The starting design is a 114-residue nanobody (VHH) directed at a DUF3828 domain-containing protein from Chryseolinea. All structures here are computed, and every verdict on binding is a prediction rather than a measurement.

Target sequence: MKTTVITFAALSLSLTAFVSNPMVTEKTITTATSEQMAERVVSALRESSAEHYASLFPTVSDFHAVMEESAEIYGSSLQDAQSEFERTYHANLLPAVKASFESLLERGKEKGIDWKSIRYVGIELTENTSERFGAVPVTIVFASGAKEYRIKMDRAMVLDGQWKVSQFLKLV

Starting design: QVQLVESGGGLVQVGGSLRLSCVVSGSFFLLYDIGWYRQAPGKRREMVADIDRRGKAGYAGSVKGRFTISRDNAKKTSYLQMNNVKPEDTGVYYCRLEFFFDYWGQGTQVTVSS

The predicted pose of the binder on its target:
């Protein structure tokens, strides 16, 4: 995890500032809060869009920036390490992210979830020792018809003030 | 591609000290936070300590003040220094890289004898 500074307590204490007036200017909702991230995860599921879901993960550029924080240790090998990570990202990580999303959609269909009509209900943040300095386990609650469902990730992370999905989702 | 190898476990007397090591292969060590976990017989695996890539450490209450986690990023190694060990510290100790894919070592046994 984090690979980056997690300021979860401070961000969660922002009271999940929600833009309630869509007529406010083009400066719109970002994933500056965990609830905003969760709402975008639910939106990606509703759209059945693996691409939208993958966009919520850190990018190659995000990881390159994290590696640069340790430039002194990498030394002359920094660019090679960044290139190796980019290859691994595209060959392994990104395909795995998309495959896990498709698998989640299949499992939900088996449980009777009508993805196109789901709606966001809330986010639950659970206690564990990682809250002291690491990523925080996240549970996202959504509804399909009259039933509520939960999806969990073991870790979310904050990069440049944006909440990023950093684990595969599990339907509970 | 990524492998974690724990070492340094063994038999230690109550009140004694032991140092565990976790050597990690691969170029991406610096992207990971590192956690140490333990599992006693019949119990769930529990987190003992973790350390972020910049060296900021955290500890479970049961080991705080007795255990010290560290990492040597140049050697791709994390250490768990166990001091003043107690019988309840007996168990298999695992290191874990905490990232998209969670990677676990195979574990090293620590047995605290009186």
């Amino acid at each position: 995890m984090k690979t980056t500074v997690i300021t979860f307590a401070a961000l969660s204490l922002s009271l999940t500032a929600f833009v309630s007036n869509p007529m406010v200017t083009e400066k719109t909702i970002t994933t500056a809060t965990s609830e905003q991230m969760a709402e975008r995860v639910v939106s990606a599921l509703r759209e059945s869009s693996a691409e939208h879901y993958a966009s919520l993960f850190p990018t190659v550029s995000d990881f390159h920036a994290v590696m640069e924080e340790s430039a002194e240790i990498y030394g002359s090998s920094l660019q090679d390490a960044q290139s190796e990570f980019e290859r691994t990202y595209h060959a392994n990580l990104l395909p795995a992210v998309k495959a896990s999303f498709e698998s989640l959609l299949e499992r939900g269909k088996e449980k009777g979830i009508d993805w196109k009509s789901i709606r966001y209900v809330g986010i639950e943040l659970t206690e564990n020792t990682s809250e002291r300095f690491g990523a925080v386990p996240v549970t996202i609650v959504f509804a399909s018809g009259a039933k509520e469902y939960r999806i969990k990730m073991d870790r979310a992370m904050v990069l440049d003030g944006q909440w990023k999905v950093s684990q595969f989702l599990k339907l509970v | 591609q990524v492998q974690l190898v724990e070492s340094g476990g063994g038999l230690v007397q109550v009140g004694g000290s032991l140092r565990l090591s976790c050597v990690v292969s691969g170029s991406f060590f610096l992207l990971y936070d590192i956690g140490w976990y333990r599992q006693a017989p019949g119990k769930r695996r529990e987190m003992v300590a973790d350390i972020d890539r910049r060296g900021k450490a955290g500890y479970a209450g049961s080991v705080k003040g007795r255990f010290t986690i560290s990492r040597d990023n140049a050697k791709k190694t994390s250490y768990l220094q166990m001091n003043n060990v107690k019988p309840e510290d007996t168990g298999v100790y695992y290191c874990r890289l905490e990232f998209f894919f969670d990677y676990w070592g195979q574990g090293t046994q620590v047995t605290v004898s009186s």

Residues are numbered sequentially along each chain, not by an antibody scheme. The binder's CDR1 lies against target helices through F28, L30 and L31, while its CDR3 sets F99, F100 and F101 on a largely hydrophobic surface of helices and loops. In CDR2, D50 pairs with target R132, and R53 and R54 with target E69. Each mutant is made from, and compared with, the best design so far, called the template.

## F to Q at position 101

In CDR3, F101 rests on target L93, A96 and F168. When Q is introduced here, predicted binding improves, and the mutant becomes the template.

Q101 retains only F168. However, binder F99 now reaches target F85 and L93, although it loses its backbone hydrogen bond to target Q167, and binder F100 reaches target V97. Removing the ring may let these neighbors settle further into the hydrophobic surface.

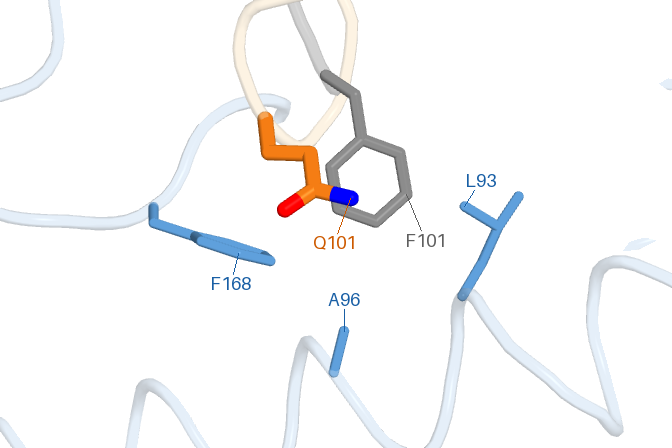
F to Q at position 101 near target L93, A96 and F168, with the old side chain gray, the new one orange and target residues blue. Dashes in these pictures mark polar contacts in a single prediction; the text counts only contacts that most of the models share.

## D to E at position 52

D52, in CDR2, only grazes target F133. With E in its place, the modelled interface is about as stable as before, and the template stands.

E52 brushes target G134 instead. Binder K64 loses a salt bridge to target E131, and binder F100 a backbone hydrogen bond to target F168, at no evident cost. The longer acid apparently finds nothing useful to hold.

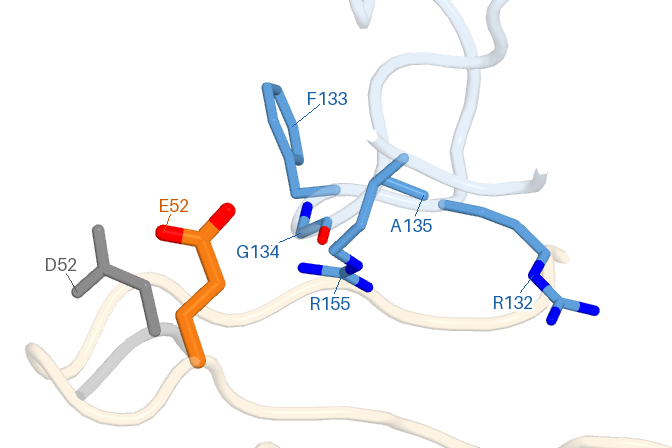
D to E at position 52, with target R132, F133, G134 and R155.

## D to T at position 52

The same D52, with its faint contact to target F133, is exchanged for a neutral residue. Predicted affinity is roughly preserved, and the template keeps D52.

T52 has no consistent partner, while binder R96 gains contact with target D154. Since neither length nor charge matters much, this position probably lies at the fringe of the interface.

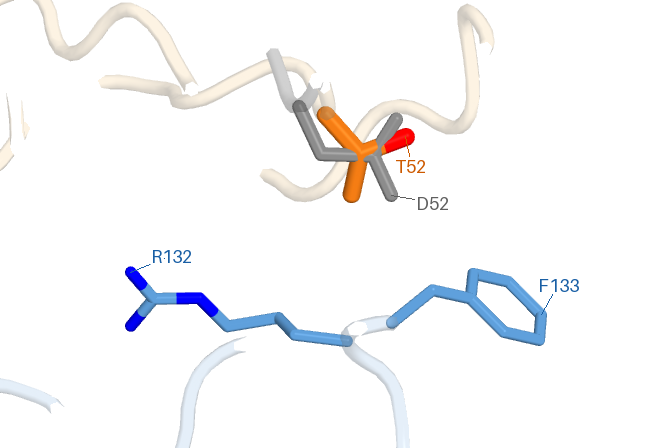
D to T at position 52, with target R132 and F133.

## E to I at position 98

E98, in CDR3, forms salt bridges with target R132 and R155 and lies against the latter. Next to the template, the I98 mutant is predicted to bind better, and it is carried forward.

I98 gives up the salt bridges but stays against R155. Binder F99 regains its backbone hydrogen bond to target Q167, while the bridge from binder K64 to target E131 disappears. Arginine has a nonpolar stem, and covering it may be worth more here than pairing with its charge.

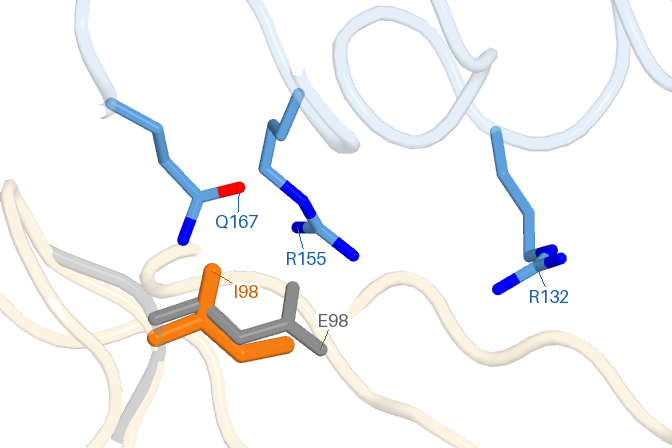
E to I at position 98, with target R132, R155 and Q167.

## F to G at position 99

The ring of F99 contacts target F63, F85 and L93, and its backbone bonds to target Q167. The computed effect of G on binding is unfavorable, so F99 stays.

G99 offers only a backbone hydrogen bond to target R155, and the binder repositions. New contacts form, but the salt bridges from binder D33 and R96 to target R155 and D154 break. Glycine probably both vacates a hydrophobic site and loosens the loop.

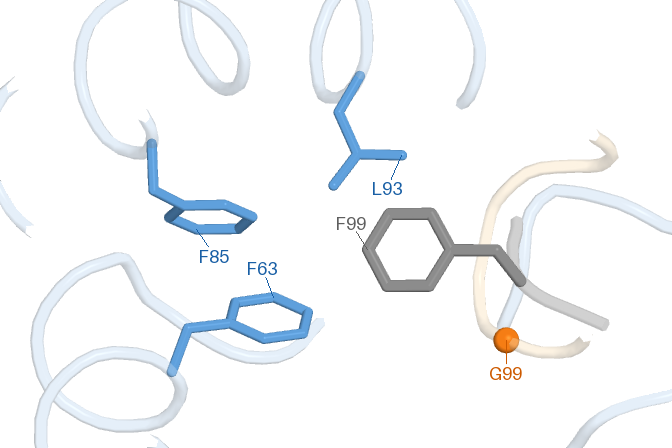
F to G at position 99, with target F63, F85 and L93.

## F to Y at position 100

F100 sits among target F57, P58, F63, L93, V97, S166 and F168, with a backbone hydrogen bond to F168. When Y replaces it, predicted binding weakens, and the mutation is dropped.

Y100 keeps the same neighbors and hydrogen-bonds to the backbone of P58, but the backbone bond to F168 is gone. Fitting a hydroxyl into this mostly nonpolar pocket may cost more than the new bond returns.

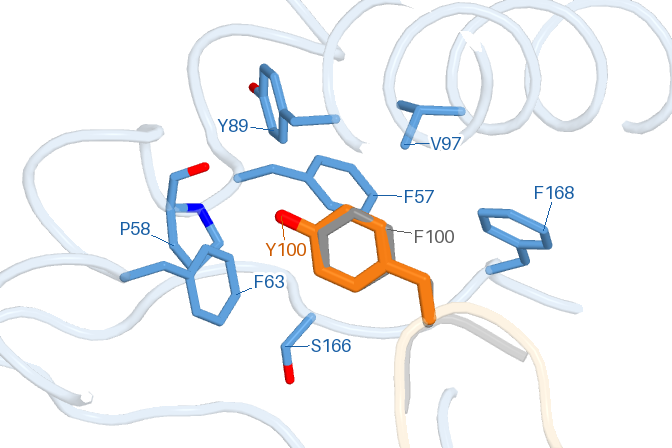
F to Y at position 100, with target F57, P58, F63, V97 and F168.

## L to H at position 31

L31, in CDR1, nestles against the helical target residues F63, V66, M67 and F85. The modelled interface with H is far less stable, and L31 is retained.

H31 touches M67 and hydrogen-bonds to target Y74, but loses F63, V66 and F85. The polar ring seems a poor match for this greasy patch, and the hydrogen bond does not compensate.

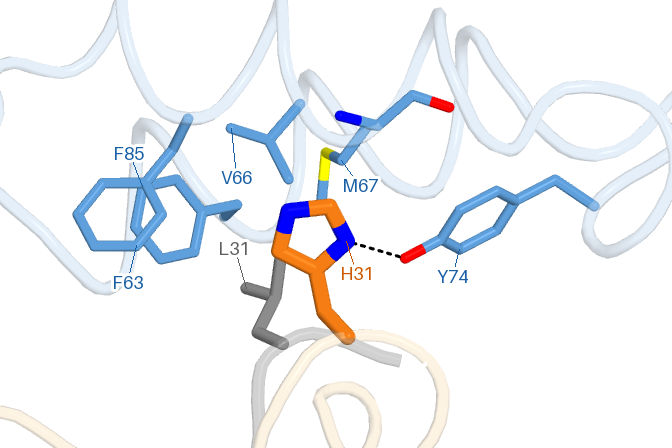
L to H at position 31, with target F63, V66, M67, Y74 and F85.

## D to K at position 33

D33, in CDR1, lies against target R155 and forms a salt bridge with it. Where K is substituted, predicted affinity falls steeply, and the template is unchanged.

K33 finds no lasting partner, and the binder sits differently. Its K56, R96 and I98 lose their holds on target R132, D154 and R155, respectively. Repulsion between the lysine and R155 likely unsettles this whole charged region.

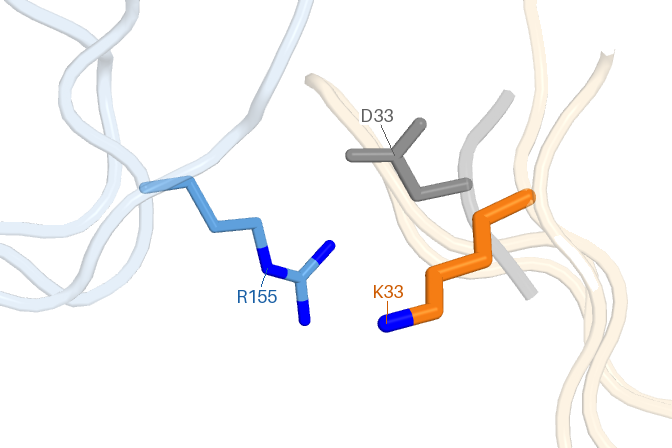
D to K at position 33, with target R155.

## F to L at position 99

Here an aliphatic side chain replaces F99, which spans target F63, F85 and L93. The mutant is predicted to bind worse than the template and is set aside.

L99 reaches only F63 and lacks the backbone bond to target Q167. Elsewhere, binder K64 gains a salt bridge and binder R53 loses one. Together with the glycine result, this suggests that the site needs the reach of a full ring, beyond hydrophobicity alone.

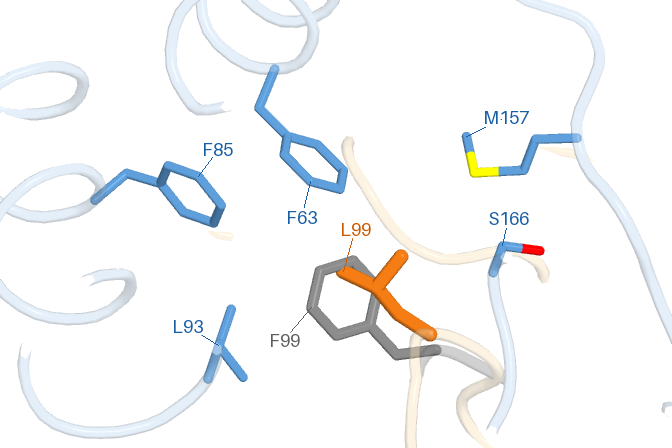
F to L at position 99, with target F63, F85 and L93.

## F to L at position 28

F28, in CDR1, covers target M67, E84, F85 and T88. The predicted effect of L on binding is unfavorable, and the template keeps F28.

L28 holds on to F85 alone. Leucine is still nonpolar, but is probably too small to bridge the helical surface between M67 and T88.

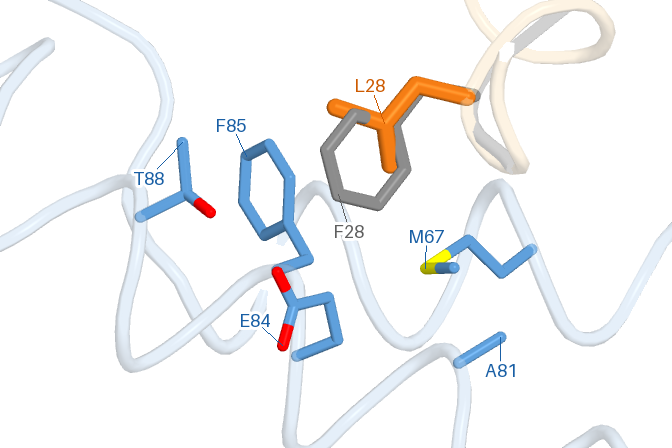
F to L at position 28, with target M67, E84, F85 and T88.

## L to V at position 30

L30, in CDR1, leans on target S70, I73 and Y74. When V is introduced, computed binding improves, and this mutant becomes the template.

V30 keeps S70 and Y74 and trades I73 for target M67, while the binder's framework residue N73 takes up the contact with target I73. The shorter side chain may let the binder sit more snugly along the helix.

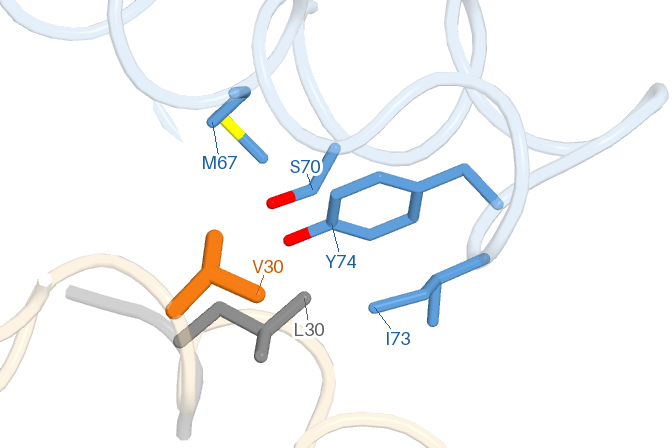
L to V at position 30, with target M67, S70, I73 and Y74.

## K to N at position 56

K56, in CDR2, runs alongside target R132. After the mutation to N, the predicted interface is about as stable as before, so the template stands.

N56 makes no persistent contact with the target. The original contact, between side chains that are both positive, probably contributes little on balance.

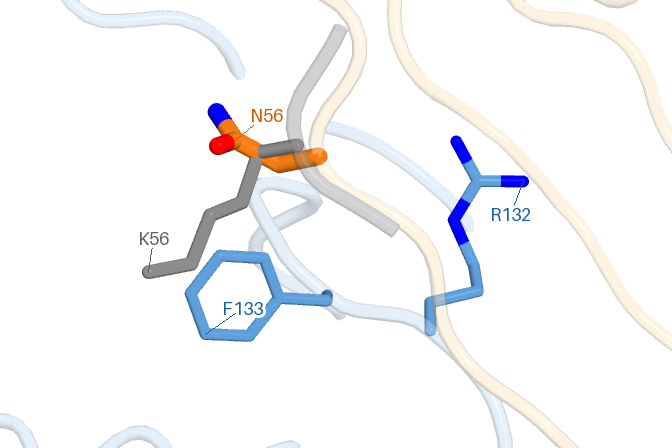
K to N at position 56, with target R132 and F133.

## F to L at position 100

In the current template, F100 contacts target F57, P58, F63, Y89, L93, V97, S166 and F168. With L in its place, predicted affinity is roughly preserved, and F100 remains.

L100 keeps F57, F63, L93 and S166 and loses the rest. Given the tyrosine result, this pocket appears to tolerate a smaller nonpolar side chain more readily than a larger one with a polar tip.

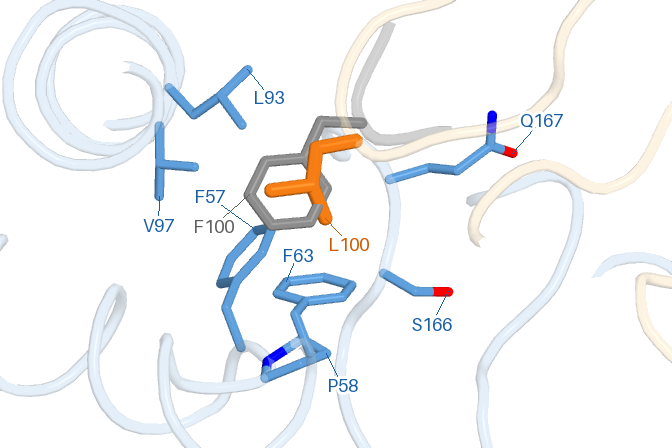
F to L at position 100, with target F57, P58, F63, L93, V97 and S166.

## G to K at position 58

G58, in CDR2, makes only glancing contact with target R132. Next to the template, the K58 mutant is predicted to bind far worse, and it is discarded.

K58 forms a salt bridge with target E127 but brings its positive charge near R132, and the binder moves. CDR2 gains contacts with target F133 and E69, but binder F28, L31 and D50 lose target M67, F63 and R155, respectively. The added bulk and charge may lever CDR1 away from its hydrophobic seat.

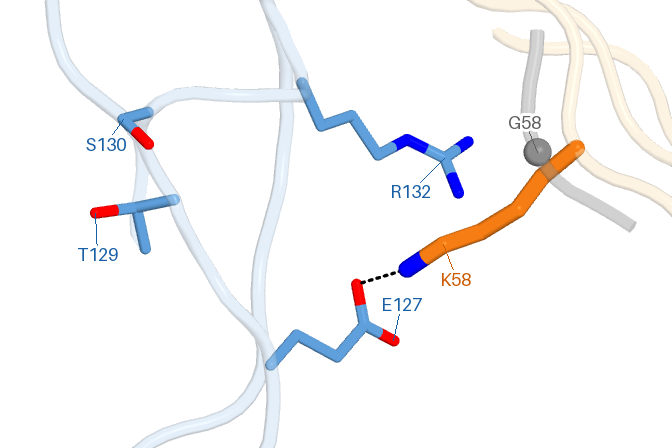
G to K at position 58, with target E127, T129, S130 and R132.

## K to G at position 56

This mutation removes the K56 side chain that lies along target R132. Its computed effect on binding is essentially nil, and it is not adopted.

G56 just skims R132, while binder D50, D52 and R54 gain contacts with target R132, F133 and E69, respectively. As with asparagine, the lysine appears dispensable.

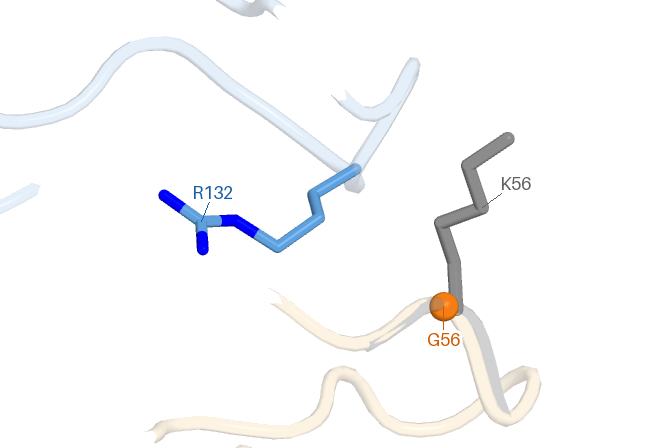
K to G at position 56, with target R132.

## F to N at position 28

A small polar residue replaces F28 and its contacts with target M67, E84, F85 and T88. When N is introduced, predicted binding weakens, so F28 stays.

N28 only brushes target M67, Y74 and F85, and binder S27 loses its hydrogen bond to target E84. The amide likely lacks the size and nonpolar surface to hold this part of CDR1 down.

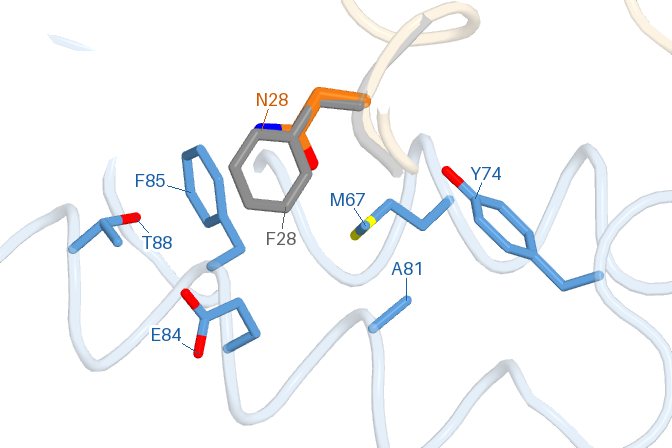
F to N at position 28, with target M67, Y74, E84, F85 and T88.

## F to H at position 28

Here a different ring replaces F28 over target M67, E84, F85 and T88. The modelled interface is less stable, and the template is unchanged.

Like leucine, H28 retains only F85. Neither a smaller polar ring nor an aliphatic chain stands in for phenylalanine, which suggests that the site favors a broad nonpolar face.

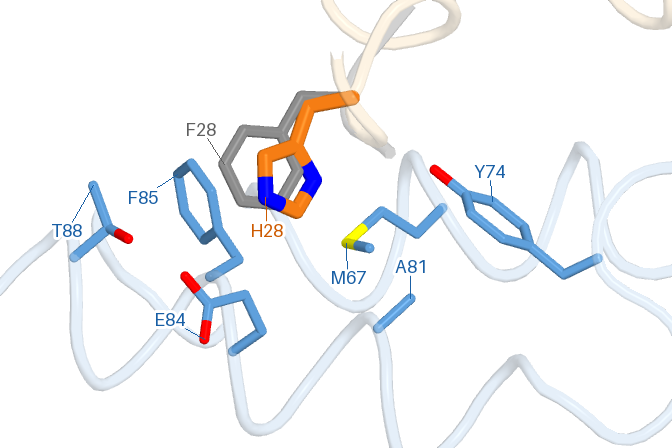
F to H at position 28, with target M67, E84, F85 and T88.

## I to Q at position 98

I98, in CDR3, rests against target R155. Where Q replaces it, predicted affinity slips, and I98 is kept.

Q98 still touches R155, and binder K56 gains target F133, so the contacts alone do not explain the decline. Both glutamate and glutamine fare worse than isoleucine, consistent with a preference for a nonpolar, branched side chain.

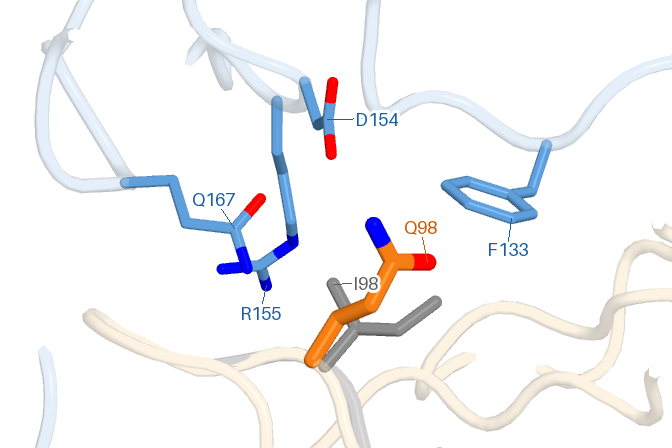
I to Q at position 98, with target F133, D154, R155 and Q167.

## The resulting design

The best design overall combines L to V at position 30, E to I at position 98 and F to Q at position 101. It is predicted to bind far better than the starting design, and its interface is modelled with confidence.

Final design: QVQLVESGGGLVQVGGSLRLSCVVSGSFFVLYDIGWYRQAPGKRREMVADIDRRGKAGYAGSVKGRFTISRDNAKKTSYLQMNNVKPEDTGVYYCRLIFFQDYWGQGTQVTVSS

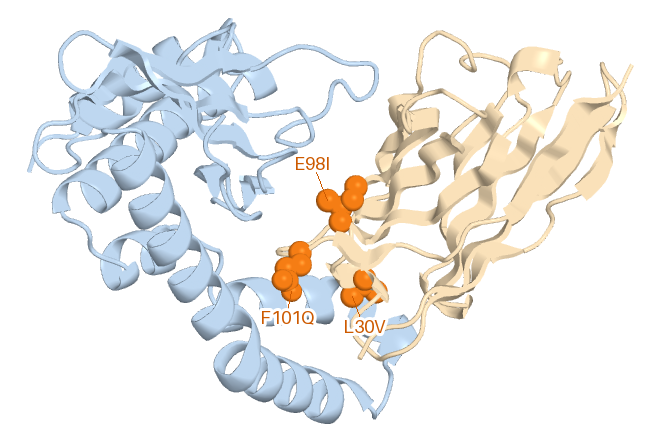
The final complex, with the target pale blue, the binder pale orange and side chains that differ from the start as orange spheres.

The predictions favor a hydrophobic core built from CDR1 and CDR3 around target F63, M67, F85 and L93. On the binder, this means phenylalanine at positions 28 and 99, leucine at 31, and phenylalanine or leucine at 100. At the edges of that core, valine is preferred to leucine at 30, and glutamine to phenylalanine at 101. Beside target R132 and R155, the predictions favor acidic D33 and nonpolar I98 on the binder, whose D50 also pairs with both arginines. Binder positions 52 and 56 tolerate the substitutions tried.

The changes to avoid, by these predictions, are smaller side chains at binder positions 28 and 99, polar groups at 31, 98 and 100, and lysine at 33 or 58, close to the target's arginines. A new hydrogen bond or salt bridge is not expected to help if it comes at the expense of the hydrophobic core.